User: The target is an HNH homing endonuclease from Pagevirus, possibly just one domain of it: MKKLTFEFNPAPKPNYKRSKPTAKERGKFSSETILNIHIRDNGKCVCCGSGRVEAVPHHVIFRSQGGTGTEDNGVLVCSPCHLWAHGRADGPNGEPFNEGRKWFENYREENLL

The starting design is this 68-residue minibinder: SSNEYALFYRDDDGRPKALLIDEDDNATIVSYRLDGDIVTFIDANGEEVPMTIDEVYERFPVYFLNQQ

Folding the sequences together gives this model.
């Protein structure tokens, strides 16, 4: 187990720079936004706390409904909670399938805005 | 400009993970192991890509989660 880890280095926040072509596709998260969301959410699903998250954050306001590709519209989710957000499965504590979307909208209002 | 990033962290089970983001804003999460100065990335299919620590730092802006 000797020298098993990198030396600890606090993750520096990237300098503000905009991704060029992907910024023209309204709603898509840029590389910097994806990175910043993972750092903000500490690598864990905001709903259930699982560290088995999807690489691309969930759009709380759906892209199909004008949701932006901004940090305040993205959250880390595990796959089960992502399905709940889209009404395709019950929530992590057995919550009804049709309550997930609103749960994430409320989370955004209370924690990201 | 390049939008390639590597974020190293551990999941709740302590498993070593890396978020890799490429220049087209595609993101994936892989496992990794560290053997001396070699970082081996392991994808979901079990395919391994070894890099030295120096190669990792040369290839990516490297970040680490501040985990407690």
């Amino acid at each position: 187990m000797k020298k098993l880890t990198f030396e600890f280095n606090p993750a520096p926040k990237p300098n503000y720079k905009r991704s060029k072509p992907t910024a023209k596709e309204r709603g898509k998260f840029s590389s910097e936004t994806i990175l910043n969301i993972h750092i903000r959410d500490n690598g864990k699903c905001v709903c259930c706390g699982s560290g088995r998250v999807e690489a691309v954050p969930h759009h709380v306001i759906f892209r199909s409904q004008g949701g932006t590709g901004t940090e305040d519209n993205g959250v880390l989710v595990c796959s089960p909670c992502h399905l709940w957000a889209h009404g395709r499965a019950d929530g992590p504590n057995g919550e009804p399938f049709n309550e997930g979307r609103k749960w994430f909208e409320n989370y955004r209002e209370e924690n990201l805005l | 400009s390049s939008n390639e990033y590597a974020l190293f962290y551990r999941d709740d089970d302590g498993r070593p993970k890396a978020l890799l983001i490429d220049e087209d804003d595609n993101a994936t999460i892989v496992s990794y192991r560290l053997d001396g100065d070699i970082v081996t990335f392991i994808d979901a299919n079990g395919e391994e890509v070894p890099m030295t620590i120096d190669e990792v730092y040369e290839r990516f802006p490297v970040y680490f989660l501040n985990q407690q």

How does it sit?

Model: It lays its strands across a target helix. The binder's Tyr5, Leu7, Leu19, Ile21, Ala27 and Tyr63 cover the target's Ser31, Ile34, Leu35, His38 and Ile39, while its Asp12 and Asp13 form salt bridges with the target's Lys44 and Arg52. Every structure and binding outcome here is computed, not measured.

User: What do the binder mutations D25G and E47K do?

Model: Asp25 rests against the target's Ser30 and Ser31, hydrogen bonding to the latter; Glu47 has no lasting contact. The variant is predicted to bind more tightly and becomes the working design. The binder repositions, with Gly25 bonding to the target's Ser31 through its backbone and Lys47 remaining free. Glycine's flexibility may suit this turn, though the pair cannot separate the effects.

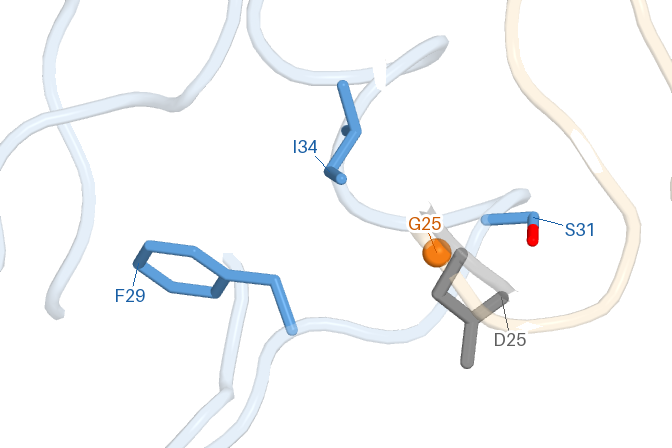
D25G near the target's Phe29, Ser31 and Ile34, with the old binder overlaid on the new pose: old side chain gray, new residue orange, target blue. Each close-up shows one of several predicted models, with close polar atoms joined by dashes; a bond that most other predictions lack is treated as absent in the text.

User: What about K47E with L65H?

Model: Lys47 is free, while Leu65 touches the target's Ile39 and Asn42. Predicted binding is far weaker, so both are dropped. Glu47 touches nothing, and His65 keeps only Asn42. Losing hydrophobic contact with Ile39 is a plausible cause, although the charge reversal could contribute.

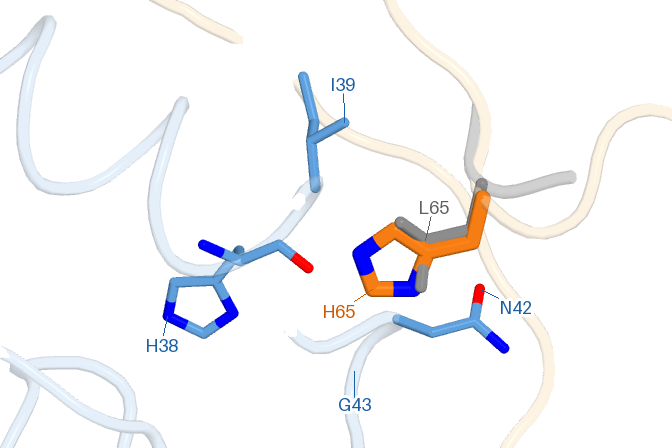
L65H beside the target's Ile39 and Asn42.

User: And K17R with T28I?

Model: Lys17 has no regular partner, and Thr28 grazes the target's Ala55. This variant is predicted to bind more tightly and becomes the working design. The binder shifts, but Arg17 stays free and Ile28 still only grazes Ala55. Isoleucine suits a strand and adds nonpolar surface near the target's Leu4, but the cause is uncertain.

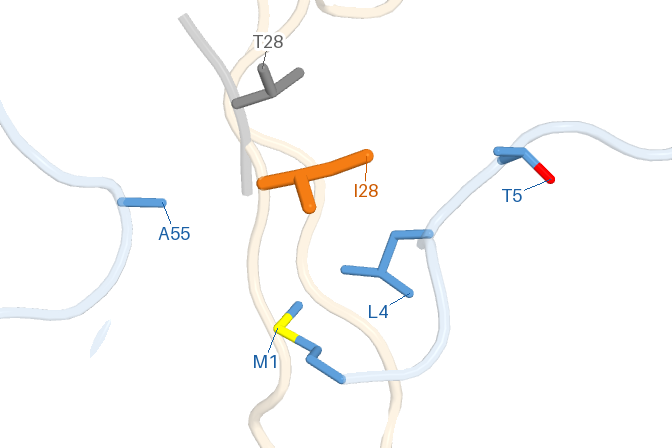
T28I near the target's Leu4 and Ala55.

User: Val49 touches the target's Phe6. How does V49T fare?

Model: Predicted binding is about the same, and Val49 stays. The similarly shaped but more polar threonine loses that contact, suggesting it contributes little.

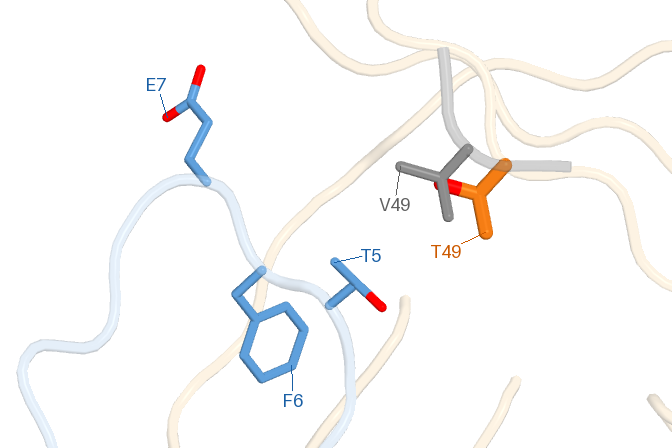
V49T near the target's Phe6.

User: What happens with D24N and I29V?

Model: Asp24's backbone bonds to the target's Lys28, and Ile29 lies against the target's Val53 and Ala55. The variant is predicted to bind more weakly and is set aside. In a shifted pose, Asn24 keeps its bond, but Val29 reaches only Ala55. The shorter side chain may be responsible, though neither mutation is tested alone.

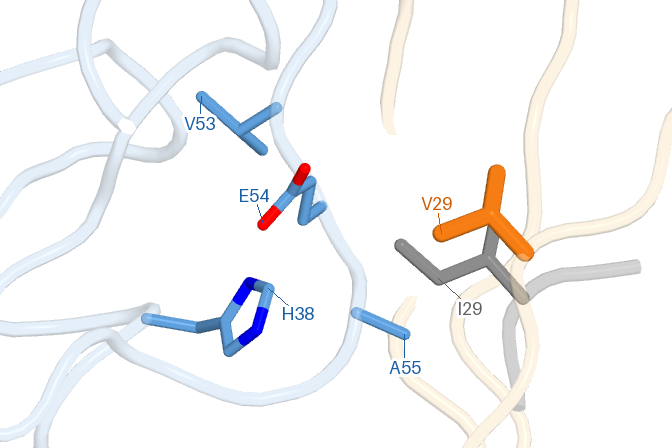
I29V beside the target's Val53 and Ala55.

User: Pro61 has no stable contact with the target. What does P61E do?

Model: The design is predicted to bind more tightly, so Glu61 joins the working design. It makes no contact either, and the interface offers no explanation. Replacing proline frees a backbone NH and might help the binder's own strand.

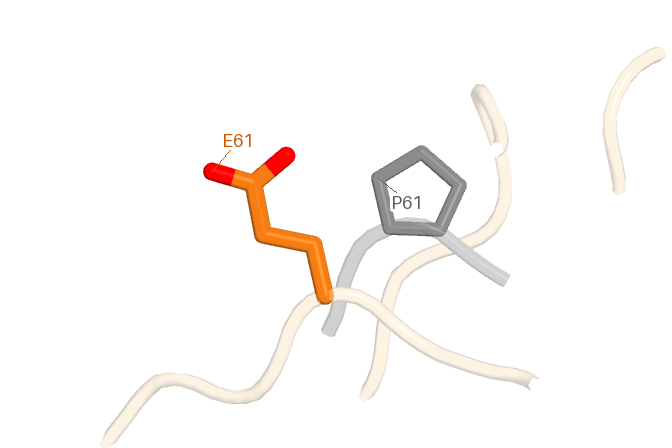
P61E, with no target residue close enough to draw.

User: How about I21R with K47G?

Model: Ile21 nestles among the target's Ser31, Ile34 and Leu35, while Lys47 is free. Binding is predicted to be much weaker, and the pair is discarded. No reliable pose emerges, so new contacts are unknown. A long, charged arginine probably fits this nonpolar patch poorly, though glycine could also loosen the strand at 47.

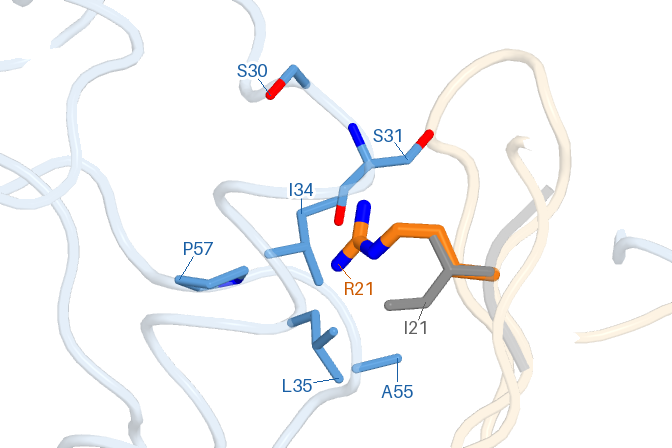
I21R, overlaid on the earlier pose, near the target's Ser31, Ile34 and Leu35.

User: And L19M with I21V?

Model: Leu19 touches the target's His38 and Ala55, beside Ile21's patch. Predicted binding hardly changes, and neither is kept. Val21 retains only the target's Ser31, and several backbone bonds to that serine disappear. Met19, however, reaches the target's Ile34, Leu35 and His38, perhaps covering what the smaller valine leaves open.

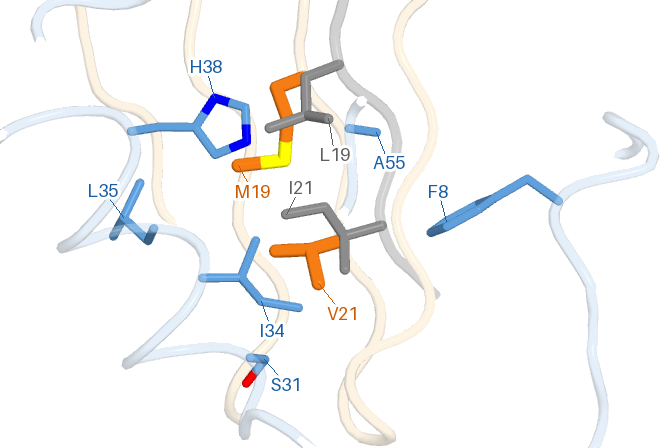
I21V and L19M by the target's Ile34, Leu35 and His38.

User: What comes of D12K with I29E?

Model: Asp12 pairs with the target's Lys44 and bonds to its Gly51 backbone; Ile29 covers the target's Val53 and Ala55. The variant is predicted to bind far more weakly and is dropped. Its placement is too uncertain to read. Either mutation could be responsible: one turns a salt bridge into likely repulsion, and the other brings charge to a hydrophobic contact.

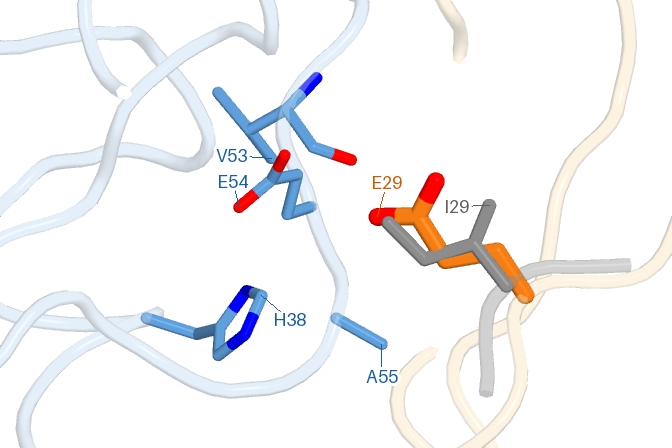
I29E near the target's Val53 and Ala55.

User: Asp22 touches the target's Leu4 and Phe8, and its backbone bonds to the target's Ser31. What about D22N?

Model: Predicted binding is essentially unchanged, so Asp22 stays. Asn22 loses Leu4 but keeps Phe8 and the backbone bond, while the binder's Asn26 also meets Phe8. The negative charge seems dispensable.

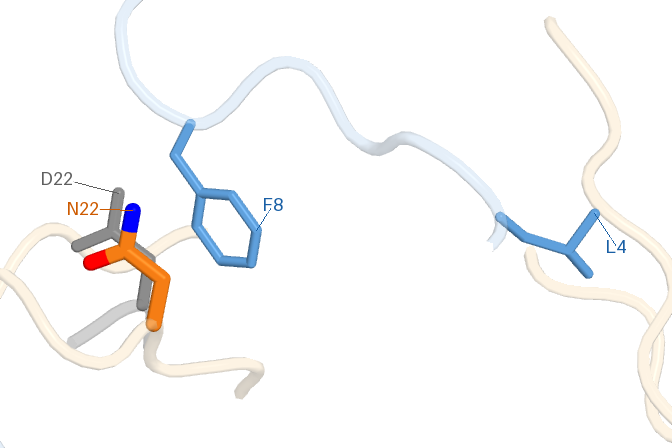
D22N beside the target's Leu4 and Phe8.

User: And D22L with A27S, given that Ala27 sits against the target's Ile34 and Ala55?

Model: This pair is predicted to bind much more weakly and is not kept. Leu22 loses aspartate's contacts, Ser27 only skims the target, and the turn between them loses backbone bonds to the target's Lys28 and Ser31. Leucine may distort the turn, or serine's hydroxyl may suit the nonpolar site poorly.

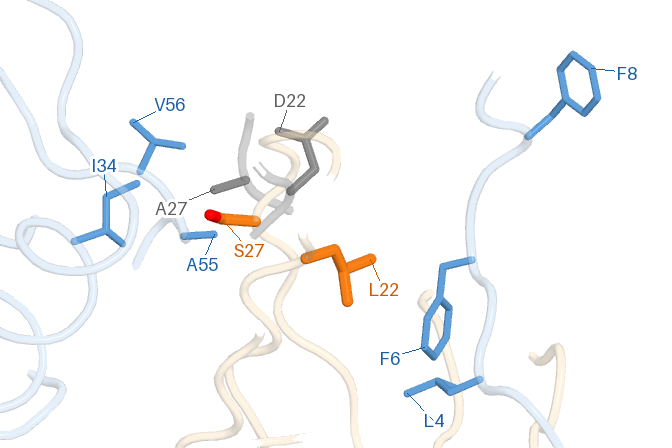
A27S and D22L near the target's Phe8, Ile34 and Ala55.

User: Does K47N matter, with Lys47 making no regular contact?

Model: The prediction shows little difference, and Lys47 remains. Asn47 is also free, so a positive charge here appears unnecessary.

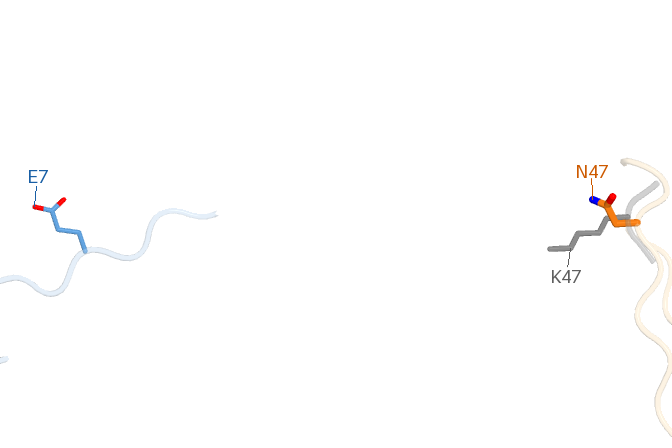
K47N near the target's Glu7.

User: What do S31D and R59Q do?

Model: The binder's own Ser31 has no lasting partner, and Arg59 brushes the target's Phe6. Predicted binding stays level, and the working design stands. Asp31 remains free, while Gln59 meets the target's Lys3 and Leu4. These peripheral contacts apparently add little.

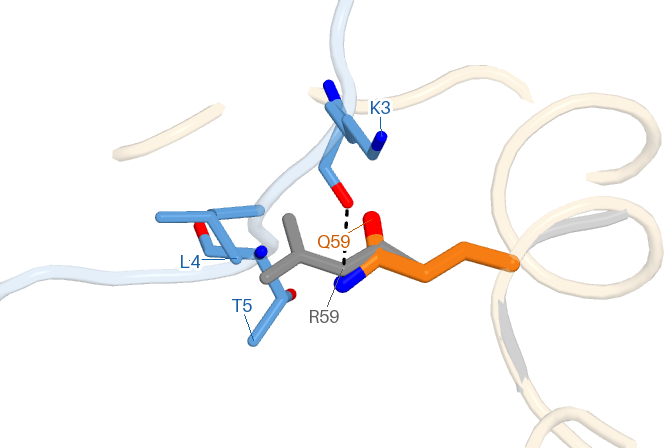
R59Q near the target's Lys3 and Leu4, with the old binder overlaid on the new pose.

User: What about I21N alone, where isoleucine meets the target's Ser31, Ile34 and Leu35?

Model: It is predicted to bind far more weakly, so Ile21 stays. Asn21 holds only Ser31, and the binder's Asp22 and Glu23 lose their backbone bonds to that serine. With nothing else mutated, this is the clearest sign that Ile34 and Leu35 favor hydrophobic cover, which a polar amide cannot supply.

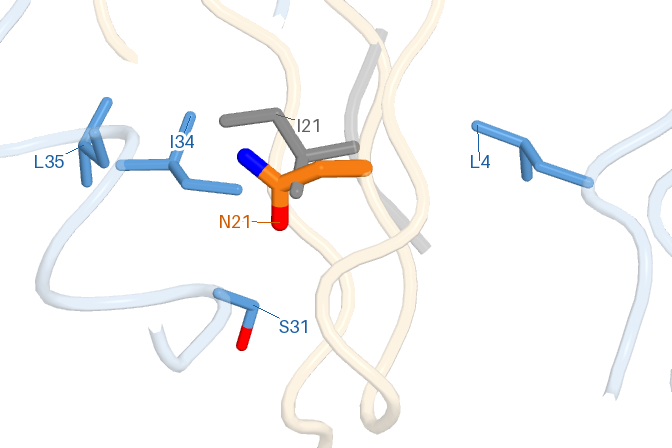
I21N facing the target's Ser31, Ile34 and Leu35.

User: How does L7E with I29V fare?

Model: Leu7 lies against the target's Leu35 and Ile39, and Ile29 against its Val53 and Ala55. Predicted binding weakens sharply, and both are discarded. No dependable pose is found. Val29 came with a smaller loss earlier, so burying glutamate's charge against hydrophobic side chains is the likelier main problem.

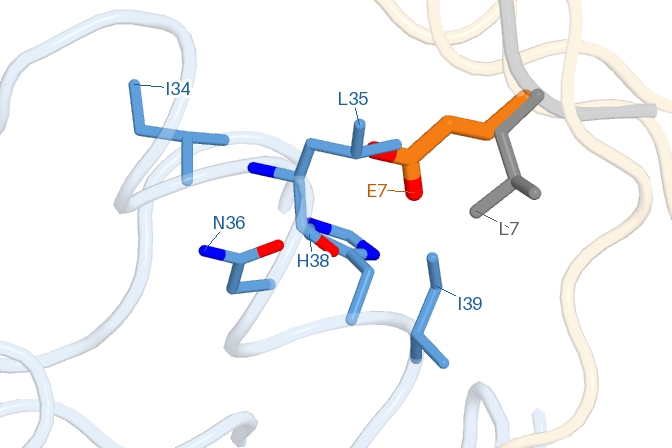
L7E, overlaid on the earlier pose, near the target's Leu35 and Ile39.

User: And V49I, at the valine touching the target's Phe6?

Model: The variant is predicted to bind about as well, and is not adopted. Although larger, Ile49 loses the contact just as threonine did, again suggesting a minor role.

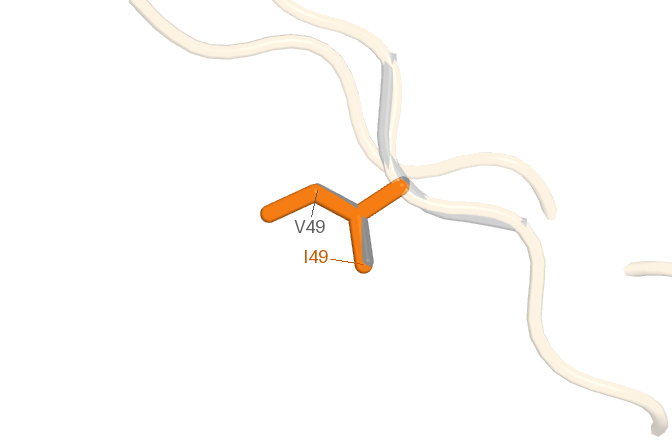
V49I, with the old binder overlaid on the new pose and no target residue close enough to draw.

User: What happens with F41H and L65K?

Model: Phe41 touches the target's Phe6, and Leu65 its Ile39 and Asn42. The pair is predicted to bind more weakly and is dropped. The binder moves, His41 loses Phe6, and Lys65 gives up Ile39 while hydrogen bonding to Asn42. The new bonds probably fail to repay the lost hydrophobic contacts, though each mutation's share is unknown.

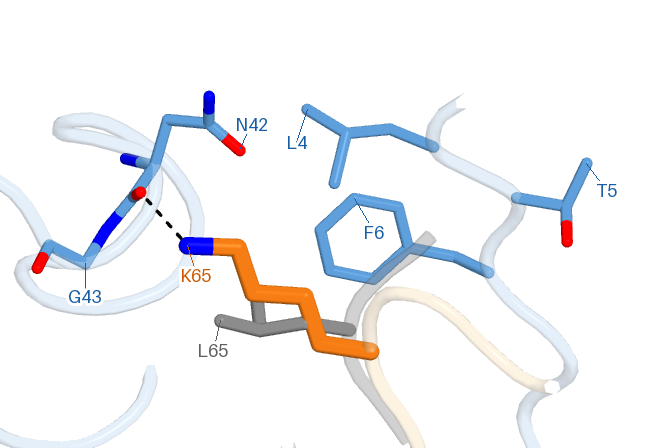
L65K near the target's Asn42 and Gly43, with the old binder overlaid on the new pose.

User: Gly25 bonds through its backbone to the target's Ser31. What does restoring aspartate with G25D do?

Model: The design is predicted to bind more weakly, so glycine stays. Asp25 regains contact with the target's Ser30 and extra hydrogen bonds to its Ser31. However, the binder's Glu23 loses its bond to that serine, and its Tyr5 leaves the target's Glu32. Glycine may let the whole turn sit better, which supports its part in the earlier gain.

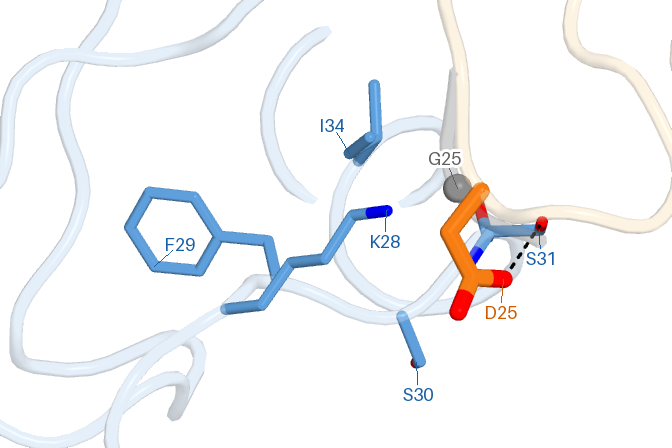
G25D beside the target's Ser30 and Ser31.

User: And I21S with R59V?

Model: Ile21 contacts the target's Ser31, Ile34 and Leu35, and Arg59 skims its Phe6. Weaker binding is predicted, and neither is kept. Ser21 retains only Ser31, nearby backbone bonds disappear, and Val59 grazes the target's Met1 and Lys2. Lost hydrophobic cover at 21 is the likely cause, perhaps softened by the binder's Leu19 reaching Ile34.

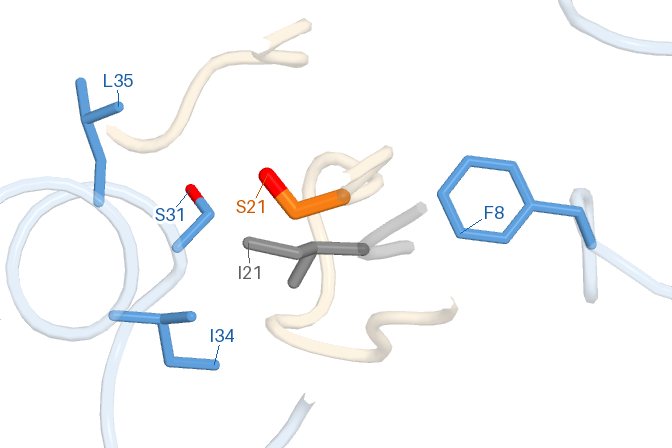
I21S near the target's Ser31, Ile34 and Leu35.

User: Which design is best overall?

Model: The working design, carrying K17R, D25G, T28I, E47K and P61E, is predicted to bind far more tightly than the start, with a confidently modelled interface: SSNEYALFYRDDDGRPRALLIDEDGNAIIVSYRLDGDIVTFIDANGKEVPMTIDEVYERFEVYFLNQQ

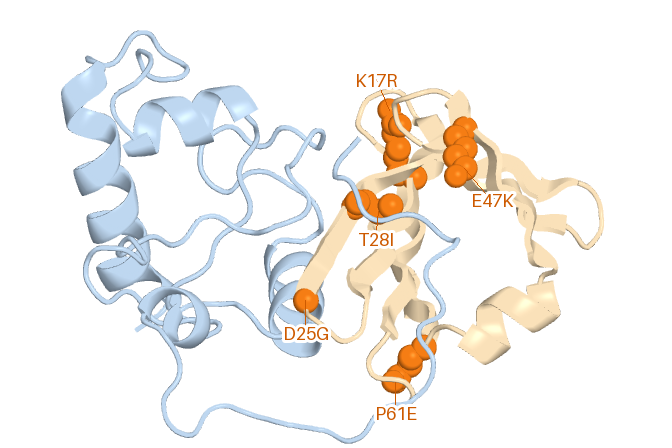
The final complex, with the target pale blue, the binder pale orange and side chains that differ from the start as orange spheres.

User: What does this target want from a binder?

Model: The predictions favor hydrophobic cover for the target's Ile34, Leu35 and Ile39. The binder's Ile21 has the firmest support, with Leu7 and Leu65 implicated by paired mutations. Paired results also favor Ala27 and Ile29 around the target's Ala55, and perhaps Phe41 against its Phe6.

They favor glycine at binder position 25, in a turn whose backbone bonds to the target's Lys28 and Ser31, and glutamate over proline at 61. Acidic binder residues at 12 and 13 complement the target's Lys44 and Arg52, though neither is tested alone. Binder positions 22, 47 and 49 tolerate the modest single changes tried.

The predictions argue against putting polar or charged side chains on the hydrophobic contacts, reversing the charge at 12, or adding hydrogen bonds at the expense of the surrounding fit.